Scientist: A phenylalanine sits on a strand of our target, a FeoA family protein from Croceitalea, right beside a glutamate. Here is the target sequence: MATVAELKKGQKGIIKEFSDAFLPIKLLELGCLPGNMVELVQVAPLKDPIYINVNGSHISIRRSVAAQIELDIIEDTPVL

The starting binder is a nanobody, numbered sequentially along the chain: EVQLQESGGGLVQAGGSLRLSCAASGSLTNVLMHGWYRQAPGKQREVVAVILSRGITSYVDSVKGRFTISRDNAKNTVYLQMNSLKPEDTAVYYCNVRFRGGGVYDEWGKGTLVTVSS

Backbone model:
């Protein structure tokens, strides 16, 4: 199961589901909804928090929160 | 094709209750979430409540404790129970279904007007 916490810098995923019984309302209001795209923009120097772009909104979250956001990771099509 | 029809809107006094219904016609596959949104005059449409495919619900702070979203899977119907209504709840309420096929798609209802008089 891939989550936002497993993204690498510049990698994108589509939010699939949440592993916690409760979705934090702040994330909902910022657009962390199933079907929206998320991109890892940057990781803080101490590797937490992480900085993400959710559907055009830039927010920082703790890795523990990111681990609750399940994704389908978007992979680039290989060019040979 | 999926079509959504809201019902249950109307005029109610502050402190009153209404129950909105959203009936889906057509085939719904790979549903990610259902939601209720609202748009007050001169404002952008905002999320009110969502229910995810696993049954997780979430509400904006302004309605938490007063509104309840629920789903009847047998009827393909989603409800919004609105209690302790306030004049600031006045808006057109829209039902939304988000689902995944070859991409991510949203379907919207036409909306139902809720007016809360002081």
């Amino acid at each position: 199961m891939a989550t936002v916490a497993e993204l690498k810098k510049g990698q994108k995923g589509i939010i699939k589901e949440f592993s916690d019984a409760f979705l934090p309302i702040k994330l909902l209001e910022l657009g962390c909804l199933p079907g929206n795209m998320v991109e890892l923009v940057q990781v803080a120097p101490l590797k937490d928090p992480i900085y993400i772009n959710v559907n055009g909104s830039h927010i920082s979250i703790r890795r523990s929160v990111a681990a609750q956001i399940e994704l389908d990771i978007i992979e680039d099509t290989p060019v040979l | 094709e999926v079509q959504l029809q809201e019902s249950g809107g109307g005029l109610v006094q502050a402190g009153g209750s209404l129950r909105l219904s959203c009936a889906a016609s057509g085939s719904l596959t790979n549903v990610l979430m259902h939601g209720w949104y609202r748009q007050a005059p001169g404002k952008q449409r905002e999320v009110v409540a969502v229910i995810l495919s696993r049954g997780i619900t979430s509400y904006v702070d302004s309605v938490k404790g007063r509104f309840t979203i629920s789903r009847d899977n047998a009827k393909n119907t989603v409800y919004l129970q609105m209690n302790s209504l306030k004049p600031e709840d006045t808006a057109v309420y829209y039902c939304n279904v988000r689902f995944r096929g070859g991409g991510v798609y949203d379907e919207w209802g036409k909306g139902t007007l809720v007016t809360v008089s002081s």

How do the two meet?

Colleague: The binder's CDR2 lies against that pair, the target's F18 and E17. CDR1 and CDR3 meet the target's L33 to N36, and two binder valines touch its helical I25 and L28. Every structure and binding outcome here comes from prediction, and none is measured.

Scientist: How does the first trial, S58H with R98Y, compare with the starting design?

Colleague: It probably binds less well, and has no reliable placement on the target. The binder's S58, in CDR2, touches the target's L23 and hydrogen-bonds to its backbone. R98, in CDR3, hydrogen-bonds to the target's N36 and P34 backbone. Rings may struggle to reproduce those bonds, but either substitution could be responsible.

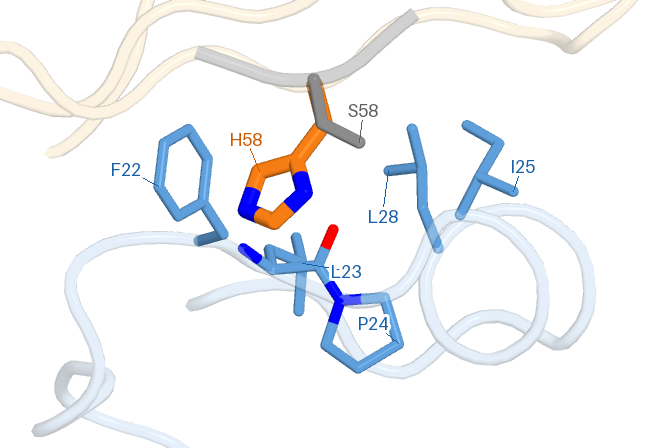
S58H near the target's L23, I25 and L28, with the old side chain gray, the new one orange and target residues blue. In every panel, a dashed line is a polar contact in that particular model; a bond that most other predictions lack is treated as absent in the text.

Scientist: Can R54S be regarded as beneficial?

Colleague: No, it is predicted to be detrimental. The binder's R54, in CDR2, forms salt bridges with the target's E17 and E70. Serine is short and uncharged, which probably explains why the variant finds no dependable pose.

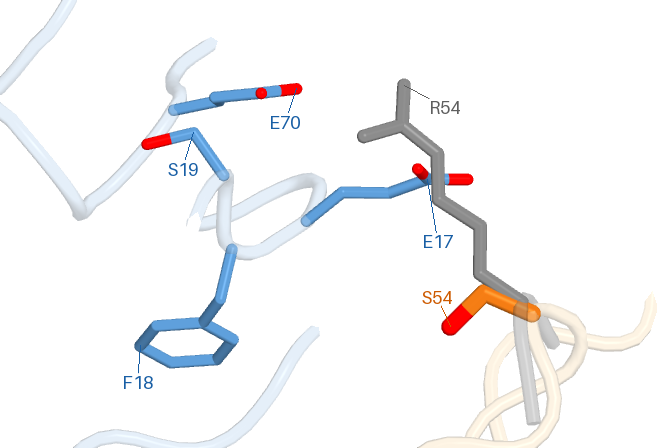
R54S beside the target's E17, F18 and E70.

Scientist: What is the expected outcome of R54V with Y59H?

Colleague: Probably diminished binding, with the pose again uncertain. Valine cannot pair with the target's glutamates either, while the binder's Y59 only grazes the target's I25. I suspect the lost arginine, though this trial doesn't isolate it.

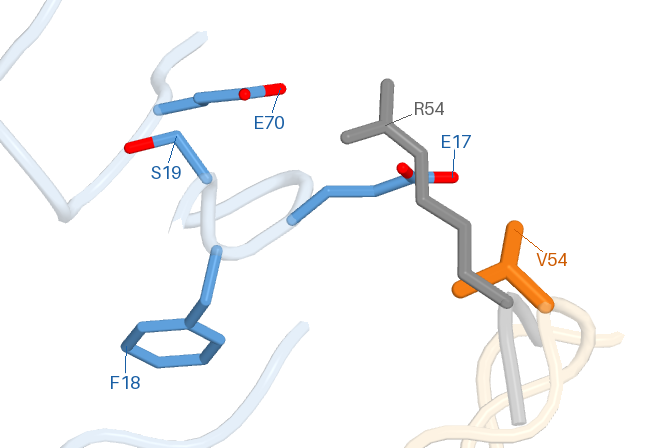
R54V beside the target's E17, F18 and E70.

Scientist: With L32W and Y59L, would the complex be more or less stable?

Colleague: Less stable, by prediction, and no clear arrangement emerges. The binder's L32, in CDR1, rests against the target's P34, where tryptophan may be too bulky. Replacing Y59 could also contribute.

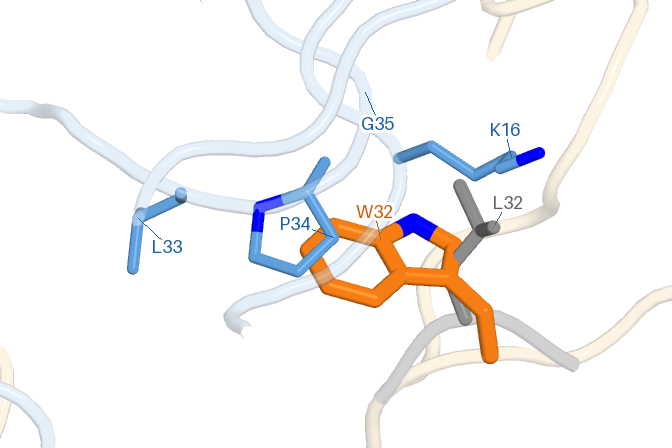
L32W near the target's L33, P34 and G35.

Scientist: If the binder acquires R98H alone, which way does binding move?

Colleague: Downward, most likely, and its placement becomes doubtful. Arginine offers several hydrogen-bond donors at the end of a long side chain. Histidine probably cannot reach both the target's P34 backbone and N36.

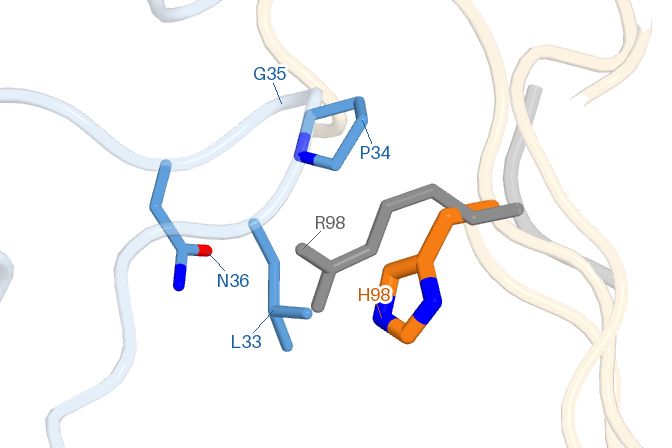
R98H near the target's P34 and N36.

Scientist: Any binding penalty from S53R with V104P?

Colleague: None; the prediction is a gain, and this becomes the working design. In CDR2, the binder's S53 hydrogen-bonds to the target's E17, whereas R53 only brushes it. In CDR3, P104 lies against the target's G35, as valine does. Those contacts don't explain the gain. Arginine may suit the acidic surroundings, or proline may stiffen the loop, but neither can be credited alone.

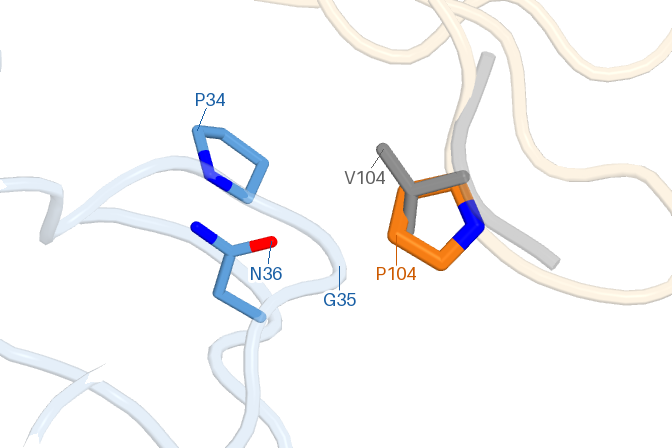
V104P beside the target's P34, G35 and N36.

Scientist: How do I56H and R98I compare with that working design?

Colleague: They are predicted to fall far below it, with no trustworthy pose. The binder's I56, in CDR2, makes a nonpolar contact with the target's A21, which a more polar histidine may not suit. Isoleucine at 98 might mimic arginine's contact with the target's L33, but cannot supply its side-chain hydrogen bonds.

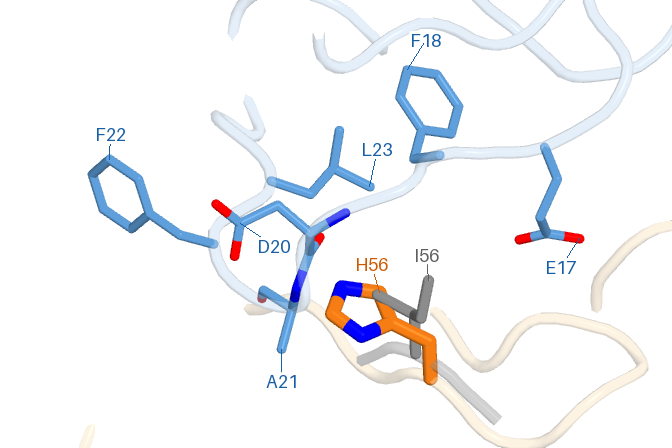
I56H near the target's F18, D20 and A21.

Scientist: Do S58I and R98H help engage the target?

Colleague: No, the modelled effect is strongly detrimental, and the docking is unresolved. Isoleucine removes the hydroxyl that can bond to the target's L23 backbone. But R98H is already unfavorable alone, so this says little about a hydrophobic residue at the binder's position 58.

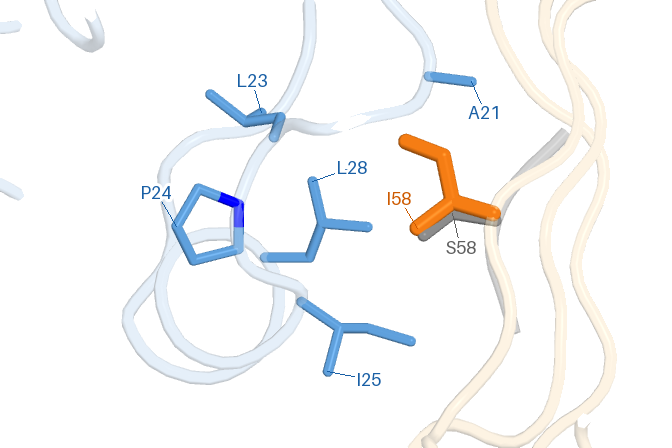
S58I near the target's L23, I25 and L28.

Scientist: What should we expect from M33Y with R54F?

Colleague: Probably much weaker binding, without a convincing pose. The binder's M33, in CDR1, touches the target's L33, and a rigid tyrosine may fit less easily. Phenylalanine at 54 cannot form the salt bridge to the target's E70. Either could account for the drop.

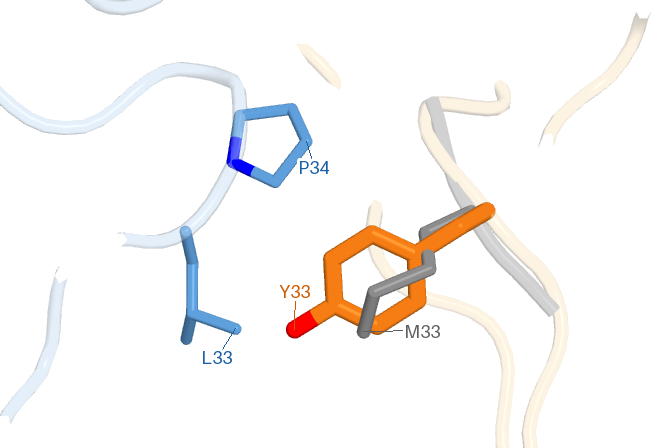
M33Y beside the target's L33 and P34.

Scientist: Would L32M with I56H make the complex more or less stable?

Colleague: Much less stable in the prediction, which leaves the binder's position uncertain. Methionine keeps a nonpolar side chain for the target's P34, so it looks milder than putting histidine by the target's A21. Both trials containing I56H fare badly, but neither tests it alone.

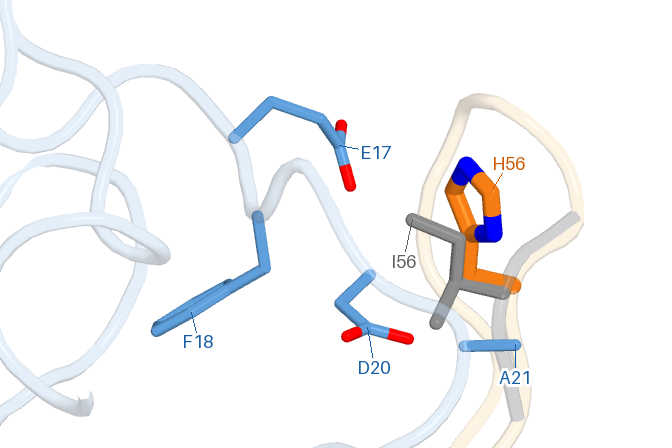
I56H near the target's E17, F18 and A21.

Scientist: Which way would V50F with L52K move binding?

Colleague: Sharply downward, most likely, with no settled pose. In CDR2, the binder's V50 sits against the target's I25 and L28, and L52 against its E17 and F18. Phenylalanine may crowd the first patch. Lysine could pair with E17, but might bury its charge beside F18.

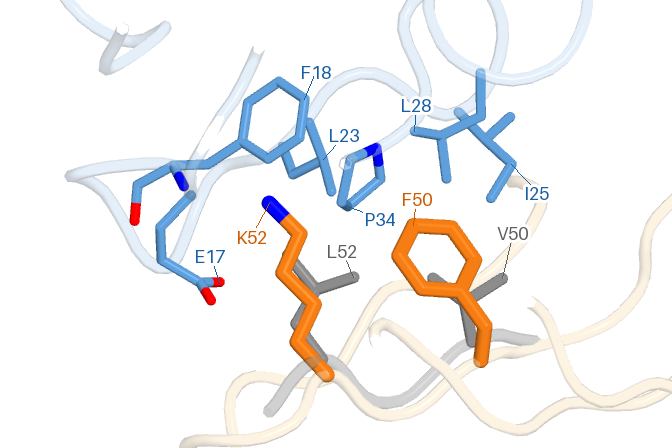
V50F and L52K among the target's E17, F18, I25 and L28.

Scientist: Is there a penalty for L52T with S58L?

Colleague: No, binding is predicted to improve, and both join the working design. The binder's T52 keeps contact with the target's F18 and adds a hydrogen bond to E17, a polar and nonpolar pair that suits threonine. L58 gives up serine's bond to the L23 backbone and instead meets the target's F18, L27 and L28.

The pose also shifts. The binder's R54 gains a backbone hydrogen bond to E17, and M33 reaches the target's P34. Its V50 leaves the target's I25, and framework V47 trades I25 and E29 for L28. Better hydrophobic burial may contribute, but the substitutions share the result.

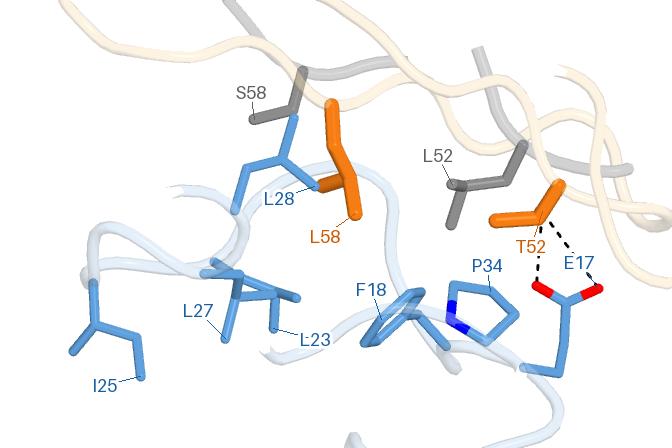
L52T and S58L among the target's E17, F18, L27 and L28.

Scientist: How do R54N and T57S measure up against the working design?

Colleague: They probably bind far less well. The binder's N54 still touches the target's E17 and keeps its backbone bond there, but loses arginine's salt bridge to E70 and hydrogen bond to the F18 backbone. Position 57 skims the target's A21 either way. Elsewhere, the binder's L58 gains A21, while its I56, V60 and D61 lose the target's D20, L28 and K26 respectively. Given R54S, the missing long, positive side chain seems the likelier cause.

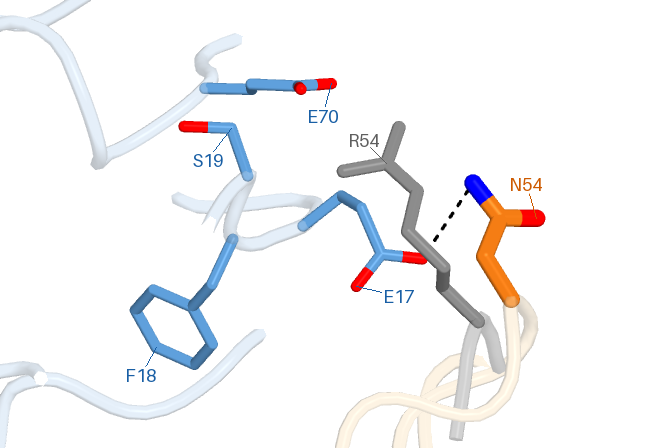
R54N beside the target's E17, F18 and E70.

Scientist: Can F99L count as beneficial?

Colleague: Yes, it is predicted to help, and it is carried forward. Neither side chain at this CDR3 position touches the target steadily, yet the pose shifts. The binder's M33 gains the target's L28, and V47 returns from L28 to I25 and E29. Its I56 loses D20, and V60 loses L28. The effect looks indirect, perhaps through the loop's shape, and the contacts don't establish a cause.

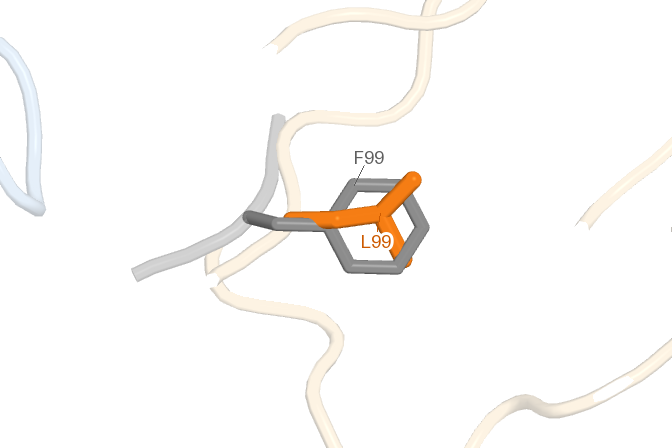
F99L, with no target residue close enough to be drawn.

Scientist: What is the expected result of V50A with R98K?

Colleague: Probably greatly diminished binding, and the pose is unreliable. Alanine shortens the side chain that meets the target's L28. Lysine keeps the charge at 98 but lacks arginine's broad tip for bonding to both N36 and the P34 backbone. Charge alone may not suffice, though V50A clouds that inference.

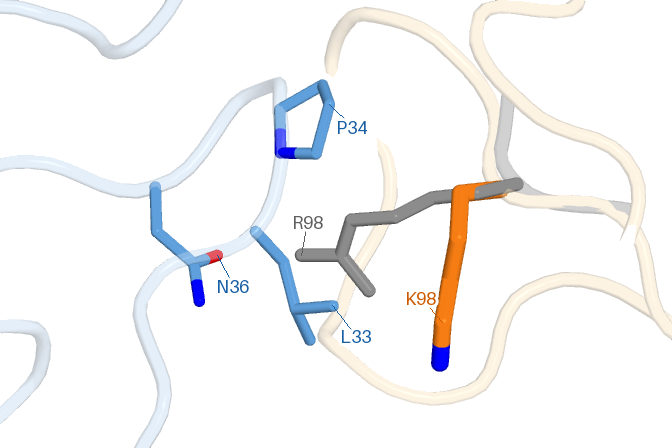
R98K near the target's L33, P34 and N36.

Scientist: Would L58A leave the complex more or less stable?

Colleague: Less stable, as modelled. The binder's L58 now touches the target's F18, A21, L23, I25 and L28, while alanine reaches only L23. The binder's M33 also loses L28. This single substitution suggests that filling the hydrophobic patch matters.

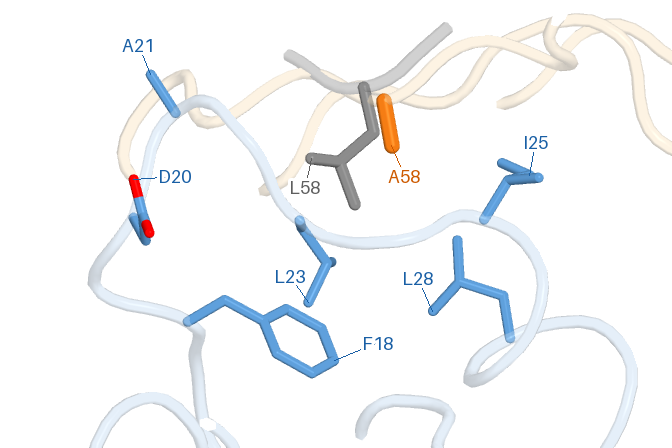
L58A among the target's F18, A21, L23, I25 and L28.

Scientist: Which design is best overall?

Colleague: The one carrying L52T, S53R, S58L, F99L and V104P. It is predicted to bind far better than the start, with a confidently modelled interface. Its sequence is: EVQLQESGGGLVQAGGSLRLSCAASGSLTNVLMHGWYRQAPGKQREVVAVITRRGITLYVDSVKGRFTISRDNAKNTVYLQMNSLKPEDTAVYYCNVRLRGGGPYDEWGKGTLVTVSS

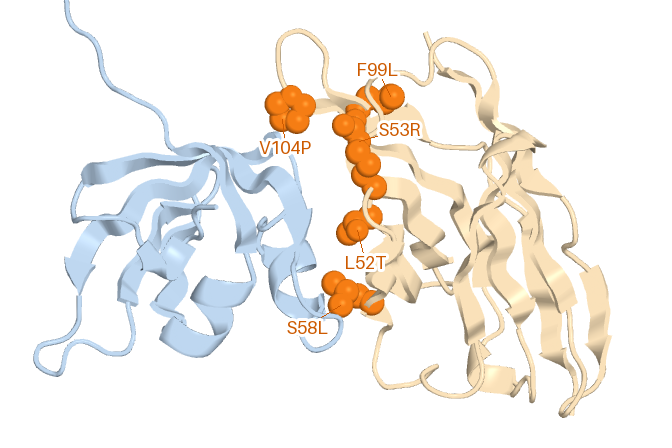
The final complex, with the target pale blue, the binder pale orange and side chains that differ from the start as orange spheres.

Scientist: So what does this target want from a binder?

Colleague: The predictions favor a hydrophobic center flanked by arginines. The binder's R54 pairs with the target's E70 and lies along E17, while R98 hydrogen-bonds to N36 and the P34 backbone. Between them, position 58 favors a nonpolar side chain large enough to span F18, A21, L23, I25 and L28, as leucine does. Threonine at 52 serves both E17 and F18.

Around these, the best design keeps moderate nonpolar side chains: L32 and M33 by the target's P34, V47 by I25, V50 by L28, and I56 by F18 and A21. It also retains R53, P104 and L99, whose own contacts don't explain their possible roles.

The predictions argue most clearly against replacing R54 or R98, or shrinking L58. Aromatic residues at 32, 33 and 50, and histidine at 56, also look unfavorable, but that evidence comes only from paired substitutions.